# Designing a minibinder against thioredoxin

The target is thioredoxin from Paenibacillus pinisoli.

Target sequence: MGKHESLTGKEPDELPLQELAEKDLLQLNGADIARAAILFTTPMCGTCKVAERMLEIAEAAGIDYPLYKTNINFTPRLREEWRIGSVPCLIVLRNGELVRQEYAMRSVDHLYRLLKD

Starting minibinder: MSLLEKLKEIVEKYEETGDEEELIELFMEFMLEQIEAAEEEEEEGLDFKGHFGEKDGKTVFKIIDADGEEIAEFSEEIVMLITKKYLEKYENQ

Folding the sequences together gives this model.
Amino acid sequence: MGKHESLTGKEPDELPLQELAEKDLLQLNGADIARAAILFTTPMCGTCKVAERMLEIAEAAGIDYPLYKTNINFTPRLREEWRIGSVPCLIVLRNGELVRQEYAMRSVDHLYRLLKD
Amino acid sequence: MSLLEKLKEIVEKYEETGDEEELIELFMEFMLEQIEAAEEEEEEGLDFKGHFGEKDGKTVFKIIDADGEEIAEFSEEIVMLITKKYLEKYENQ
């Protein structure tokens, strides 16, 4: 289906981040081979929308890291487990482990470099 | 009027009236404007973030501007209600 009809200003090949519920994220957290970056967001957060947009652009530019988003208001277990104190927050998982917890999403280039490893 | 100024007006009105239904409606319209501004890469007025705190033993959600000043503080219940209504209306999730 046409995923490019939604919002003003998007390039045709930029897609929204896949949203996952806490139960799905818990399965990623437990997988030995999991590689994922998850943006914790809430609609009441302007910088969250900016961060989400930056990640969408980075994905279209060729990041080969699985990218997801989740609403922190419905992830109380992970918020506590990972001690997420503010949003936006980018959680990076590798080999079933948290390897980065990033609050400063300064630019698309910054995110690209952060996720190339 | 910038998005930050609109946000402050929504918060001030809620502080004066306590009208939760009005807050939800105004904030949902505001969130659509945020999406459009972010897609157009208009960062002015989007420089506010969320921070969790505690008040009277309950979790609260604070909205913080670029200077670290608290613009708003909502109960977690209100944040969850706004988020749920937003998803039901605009995201079909």
């Amino acid at each position: 289906m046409g995923k490019h009809e939604s919002l003003t200003g998007k390039e045709p090949d930029e897609l929204p981040l896949q949203e996952l519920a806490e139960k799905d994220l818990l399965q990623l957290n437990g997988a030995d081979i999991a590689r994922a970056a998850i943006l914790f967001t809430t609609p009441m957060c302007g910088t969250c929308k900016v961060a989400e947009r930056m990640l969408e652009i980075a994905e279209a530019a060729g990041i080969d890291y699985p990218l997801y988003k989740t609403n922190i208001n419905f992830t109380p277990r992970l918020r506590e487990e990972w001690r997420i104190g503010s949003v936006p927050c980018l959680i990076v998982l590798r080999n079933g482990e948290l390897v980065r917890q990033e609050y400063a999403m300064r630019s698309v280039d910054h995110l690209y470099r952060l996720l190339k490893d | 009027m910038s998005l930050l100024e609109k946000l402050k007006e929504i918060v001030e009105k809620y502080e004066e009236t306590g009208d939760e239904e009005e807050l939800i409606e105004l904030f949902m319209e505001f969130m659509l404007e945020q999406i459009e501004a972010a897609e157009e890469e208009e960062e002015e007025g989007l420089d506010f973030k969320g921070h969790f705190g505690e008040k009277d033993g309950k979790t609260v959600f604070k909205i913080i501007d670029a200077d670290g000043e608290e613009i708003a503080e909502f109960s977690e219940e209100i944040v969850m209600l706004i988020t749920k209504k937003y998803l039901e209306k605009y995201e079909n999730q």

All structures and binding effects here are model predictions, and experiments might show something different.

## Trial 1

The binder receives Phe48Trp, Phe52Leu and Ile82Thr. Its strand residues Phe48 and Phe52 rest against target Cys45/Gly46 and Ile72/Arg79 respectively, while helical Ile82 meets target Met44. The variant scores far below the starting design and has no reliable predicted placement. Extra bulk at 48, a lost ring at 52 or polarity at 82 could each be responsible.

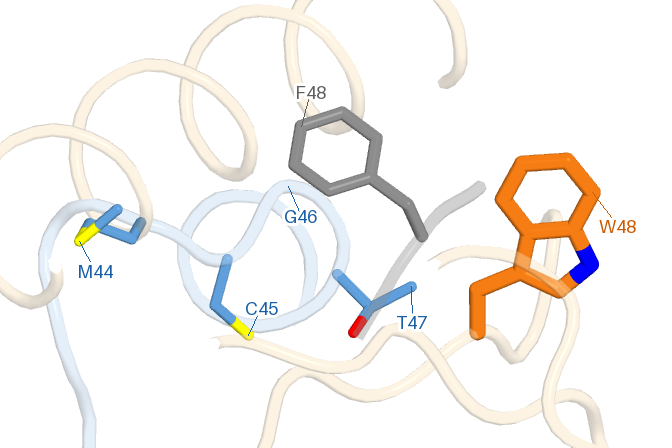
Phe48Trp, laid onto the earlier pose near target Cys45, Gly46 and Thr47, with the old side chain gray, the new one orange and target residues blue. Here and below, any dashes link polar atoms that lie close in one sampled model; the text goes by what most predictions agree on, which may be fewer bonds.

## Trial 2

Leu46Met and Ile82Ala alter a binder loop residue touching target Gly46 and Val50, and the helical contact with target Met44. The predicted effect is strongly negative, leaving the binding geometry uncertain. Both sites may need a branched hydrophobic side chain, though their effects cannot be separated.

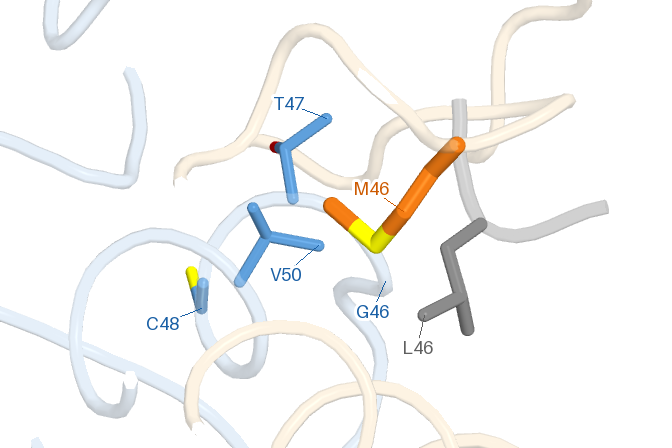
Leu46Met, laid onto the earlier pose beside target Gly46, Thr47 and Val50.

## Trial 3

Leu46Ala and Phe52Tyr revisit the contacts with target Gly46/Val50 and Ile72/Arg79, while Ile63Val shortens a strand residue that grazes target Met44. This is a much poorer predicted binder, with no dependable pose. Losing hydrophobic volume at binder position 46 or 63 is a possible cause.

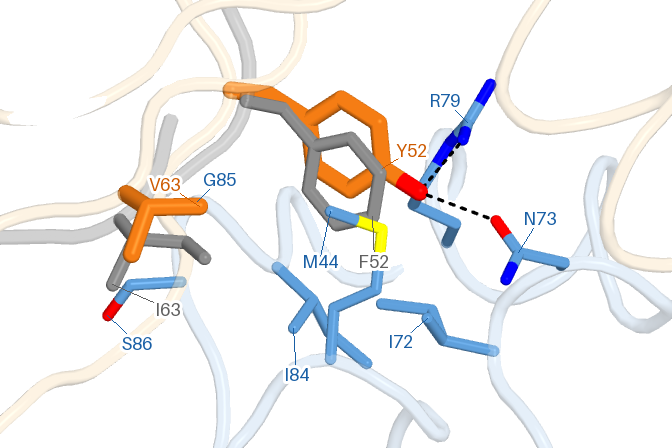
Phe52Tyr and Ile63Val with target Met44, Ile72 and Arg79.

## Trial 4

Gln34Leu replaces a helical side chain that hydrogen-bonds to the backbone of target Pro43 and Gly46, and Tyr86Val shrinks one lying against that proline. The pair is predicted to be harmless but no improvement, so the starting design remains the current lead.

Binder Leu34 now touches target Gly46 and Lys49, Val86 still reaches Pro43, and binder Ile63 settles against target Met44. Nonpolar contact may compensate for the lost hydrogen bonds.

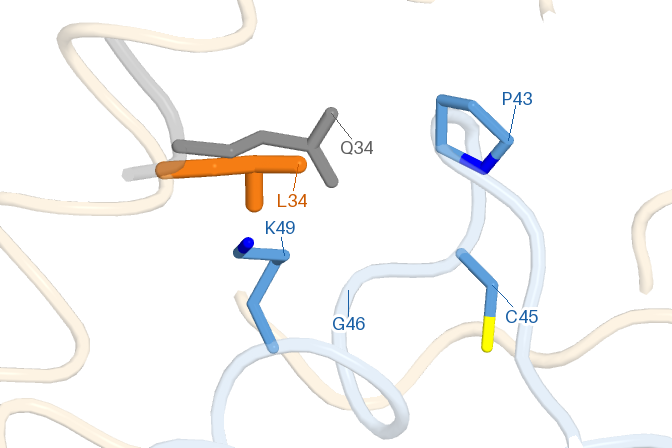
Gln34Leu beside target Pro43, Gly46 and Lys49.

## Trial 5

Glu43Tyr changes a binder loop residue that only brushes target Val50 and Met54. Met80Gln changes a helical residue resting on target Phe74. The variant scores above the starting design and becomes the current lead.

Binder Tyr43 lies against target Val50 and Arg53, a setting suited to an aromatic ring. Gln80 keeps the Phe74 contact and adds a hydrogen bond to the backbone of target Asn73. Either could account for the gain.

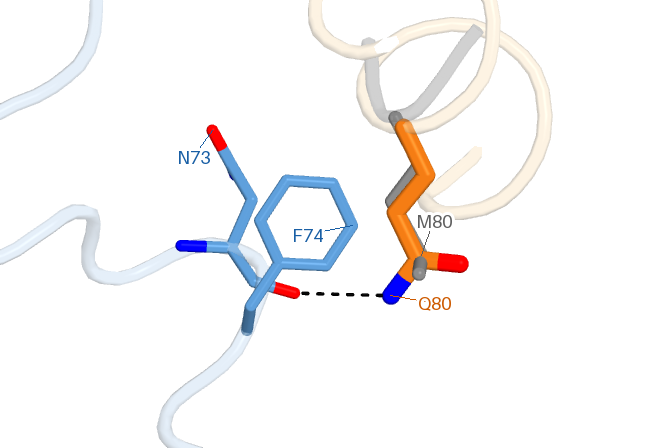
Met80Gln with target Asn73 and Phe74.

## Trial 6

Glu41Tyr, in a loop, and Glu76Val, in a helix, replace binder glutamates that form salt bridges with target Arg53 and Arg79 respectively. The result is expected to be a much weaker binder than the current lead, and its position on the target is unclear. Leaving one of these arginines without its acidic partner may be costly.

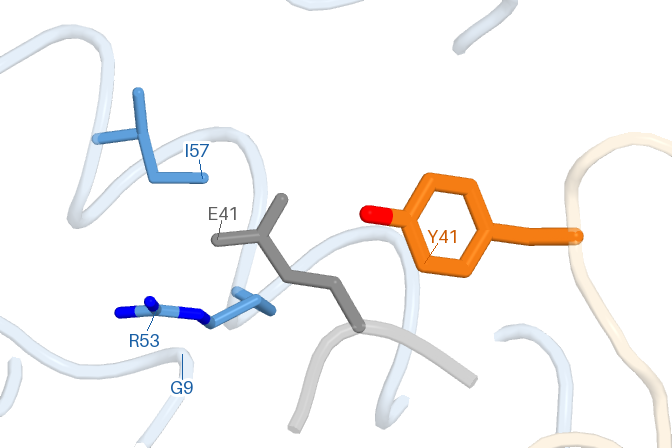
Glu41Tyr, laid onto the earlier pose near target Gly9, Arg53 and Ile57.

## Trial 7

Glu40Arg affects a helical residue with no lasting target contact, and Phe52Tyr adds a hydroxyl to the ring against target Ile72 and Arg79. The variant scores about level with the current lead and is not kept.

Binder Arg40 just reaches target Gly9. Tyr52 preserves the ring's contacts and hydrogen-bonds to target Asn73. Tyrosine therefore seems tolerated, which points toward the other mutations in trial 3.

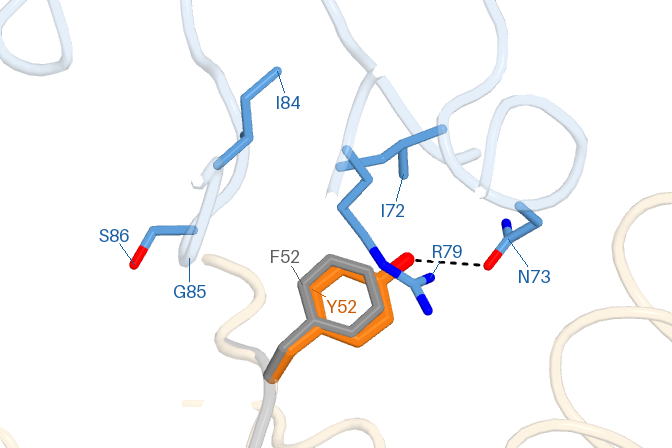
Phe52Tyr among target Ile72, Asn73, Arg79 and Gly85.

## Trial 8

Phe61Leu, Ile63Phe and Lys84Leu arrive together. In the binder's sheet, Phe61 contacts target Thr42 and Val87 and Ile63 skims Met44, while helical Lys84 leans on target Phe74. The combination is predicted to be very harmful, and no trustworthy pose emerges. Moving the ring from 61 to 63 might leave a gap and crowd the space nearby, although Lys84Leu could also contribute.

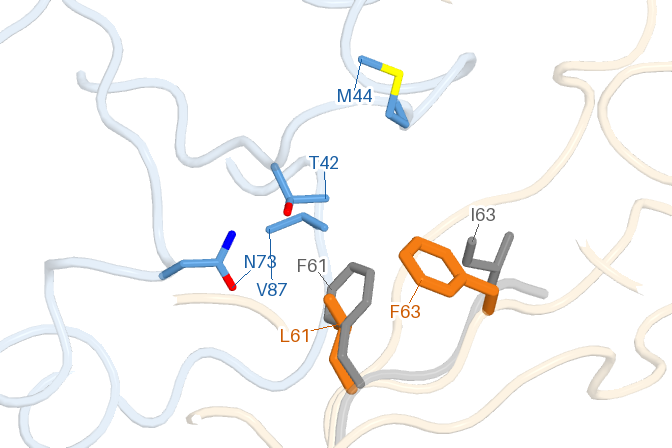
Phe61Leu and Ile63Phe near target Thr42, Met44 and Val87.

## Trial 9

Phe48Asp puts a charge where the binder's ring covers target Cys45 and Gly46, and Glu76Gly removes the partner of target Arg79. The design scores far below the current lead, with its docking unresolved. Burying a carboxylate is usually costly, and glycine both forfeits the salt bridge and tends to loosen a helix.

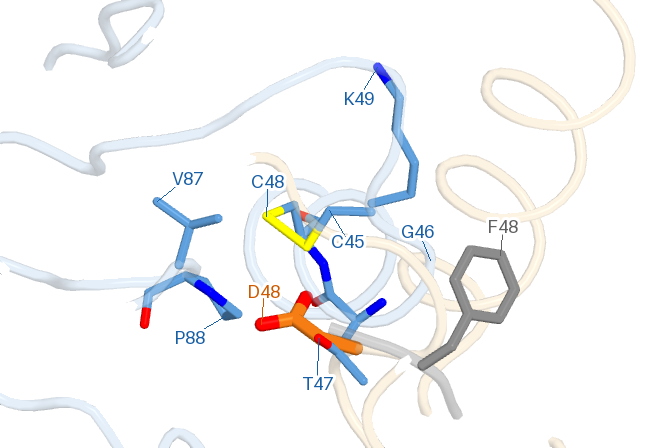
Phe48Asp, laid onto the earlier pose beside target Cys45, Gly46 and Thr47.

## Trial 10

Phe52Asn and Tyr86Met replace binder rings touching target Ile72/Arg79 and Pro43 respectively. The predicted effect is strongly negative, and the complex cannot be modelled with confidence. Since position 86 accepted valine in trial 4, the likelier cause is small, polar Asn52 failing to cover target Ile72.

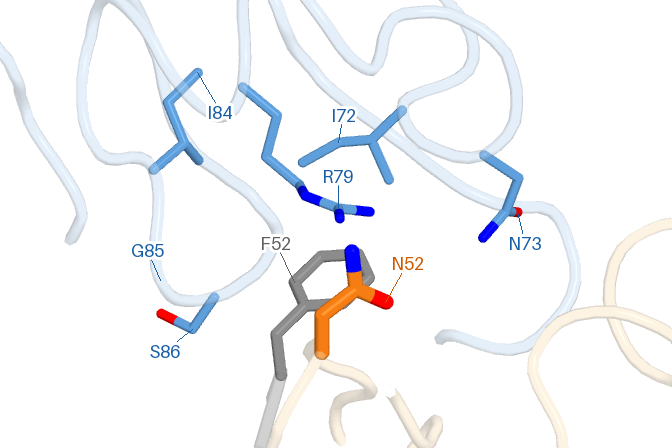
Phe52Asn, laid onto the earlier pose near target Ile72, Arg79 and Gly85.

## Trial 11

Glu41Gly removes the binder's salt bridge to target Arg53, and His51Gln changes a strand residue lying against target Ser86. Predicted binding is essentially unchanged, so the current lead stays.

Binder Gly41 faintly touches target Thr8, and Gln51 keeps the Ser86 contact. Binder Val79 gains contact with target Asn73, while binder Glu39 leaves target Lys10. The Arg53 bridge appears dispensable, shifting suspicion in trial 6 toward Glu76Val.

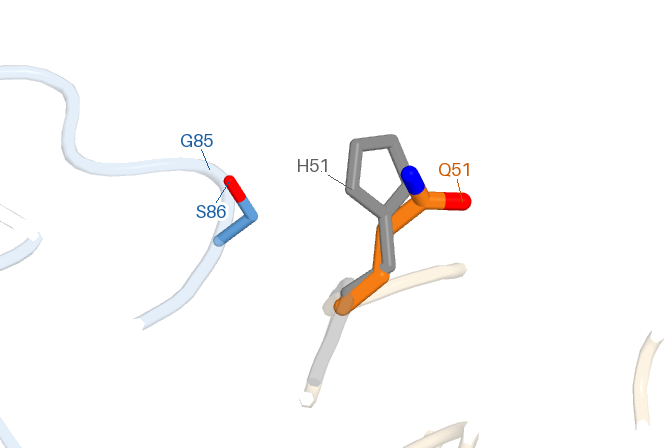
His51Gln next to target Gly85 and Ser86.

## Trial 12

Lys49His and Ile63Leu both fall in the binder's sheet. Lys49 lightly touches target Cys45, Thr47, Val87 and Pro88, and Ile63 grazes target Met44. The pair is predicted to be helpful, and this variant becomes the current lead.

Binder His49 sits against target Thr47, while Leu63 remains marginal. Binder Met31 gains contact with target Met44, and Gln34 loses its hydrogen bond to target Pro43. A subtly better fit is plausible, but these contacts do not clearly explain the gain.

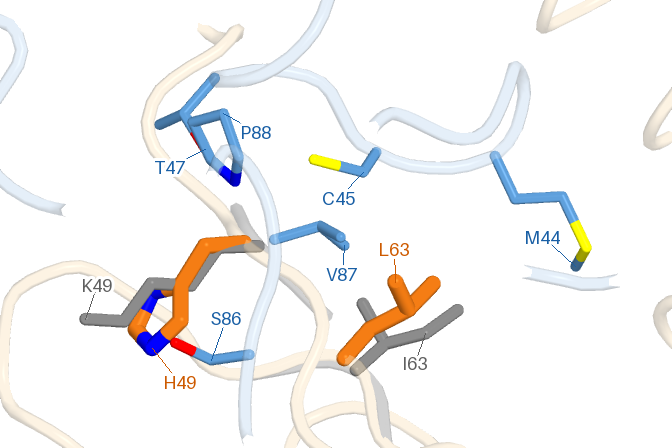
Lys49His and Ile63Leu near target Met44, Thr47 and Val87.

## Trial 13

Glu76Ser and Glu91Asp share a binder helix. Glu76 pairs with target Arg79, whereas Glu91 has no consistent target contact. This is a far poorer predicted binder than the current lead, without a reliable pose. Because Glu91Asp is conservative, loss of the Arg79 salt bridge is the more likely explanation, consistent with trials 6 and 9.

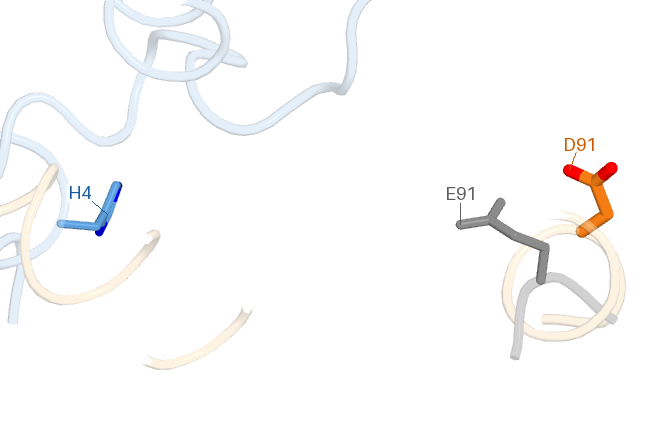
Glu91Asp with target His4.

## Trial 14

Ala38Met enlarges a helical residue touching target Lys49. Phe48Pro replaces the binder residue that covers target Cys45 and Gly46 and pairs its backbone with Gly46 and Thr47. The variant is expected to be a much weaker binder.

Binder Met38 still meets target Lys49, but Pro48 retains only a backbone hydrogen bond to target Thr47. Binder Glu41 and Tyr43 lose target Arg53, and Gln34 loses Lys49. New contacts, binder Asp47 with target Thr47 and Glu91 with Lys49, apparently cannot compensate. Proline lacks both the aromatic ring and a backbone NH, so it probably disrupts this anchor.

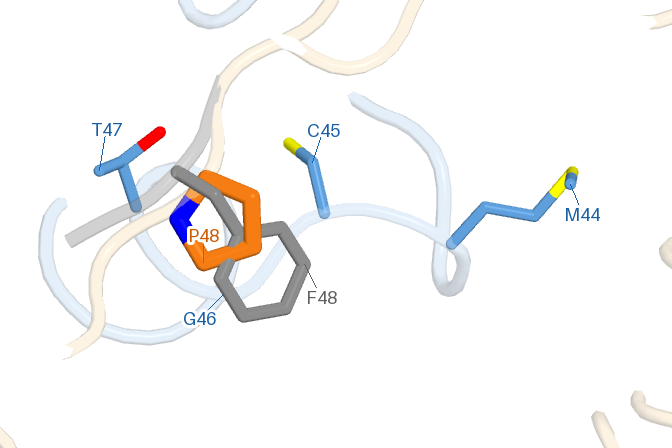
Phe48Pro beside target Cys45, Gly46 and Thr47.

## Trial 15

Phe27Tyr, Tyr43Phe and Phe52Asn alter binder rings touching target Met44, Val50/Arg53 and Ile72/Arg79 respectively. The design scores far below the current lead, and its placement is uncertain. Asn52 is again the main suspect, though a hydroxyl added at 27 or removed at 43 may also matter.

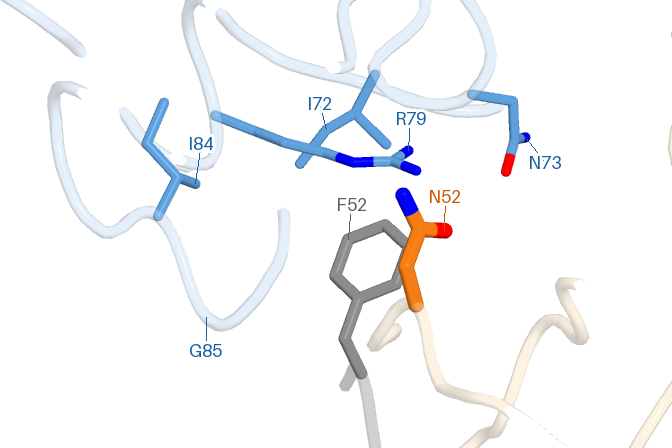
Phe52Asn near target Ile72, Arg79 and Gly85.

## Trial 16

Ile35Asp, Ile78Leu and Val79Ala all lie in binder helices. Ile35 rests on target Lys49, Ile78 makes no stable target contact, and Val79 touches target Met44. The variant is a better predicted binder and becomes the current lead.

Binder Asp35 forms a salt bridge with target Lys49, and Leu78 still has no steady contact. Ala79 keeps touching target Met44, which binder Phe61 now also reaches. Binder Gln34 regains its hydrogen bond to target Pro43, His51 trades surface contact with target Ser86 for a hydrogen bond, and His49 leaves target Thr47. Charge pairing and a closer fit around Met44 are both plausible contributors.

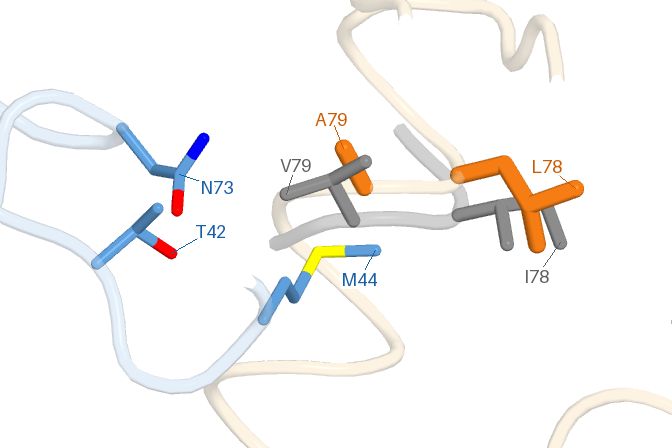
Val79Ala and Ile78Leu near target Thr42, Met44 and Asn73.

## What this target wants from a binder

The best design overall carries Ile35Asp, Glu43Tyr, Lys49His, Ile63Leu, Ile78Leu, Val79Ala and Met80Gln. It is expected to be a much stronger binder than the starting design, and its interface is modelled with confidence.

Final sequence: MSLLEKLKEIVEKYEETGDEEELIELFMEFMLEQDEAAEEEEYEGLDFHGHFGEKDGKTVFKLIDADGEEIAEFSEELAQLITKKYLEKYENQ

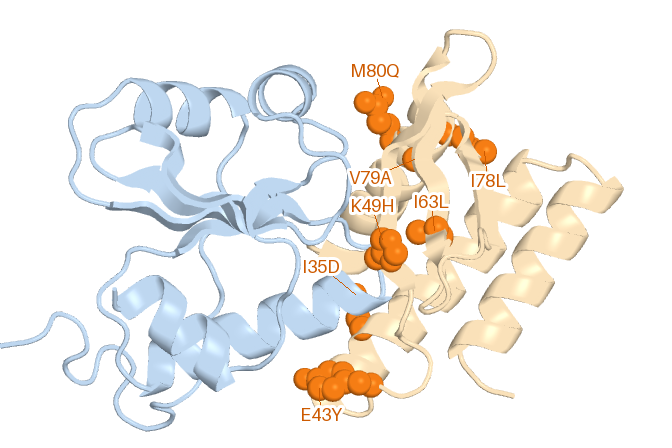
The final complex, with the target pale blue, the binder pale orange and side chains that differ from the start as orange spheres.

The predictions favor a largely hydrophobic pocket around target Pro43 and Met44, built from binder Phe27, Met31, Phe61, Phe74, Ala79, Ile82 and Tyr86. Beside it, binder Leu46, Phe48, Gly50 and Phe52 make backbone hydrogen bonds to target Gly46, Thr47, Gly85 and Val87. The preferred side chains appear to be leucine at 46, phenylalanine at 48, and phenylalanine or tyrosine at 52.

Around this core, the predictions favor binder Glu76 opposite target Arg79. Improved designs also place an acid at 35 by target Lys49, a ring at 43 against Val50 and Arg53, and glutamine at 80 by Asn73. Binder positions 34, 40, 41, 51 and 86 seem more forgiving.

The predictions argue against removing the charge at binder position 76, losing the ring at 52, replacing Phe48 or Leu46, or shrinking Ile82. Every trial combines mutations, so each of these single-position lessons remains an inference.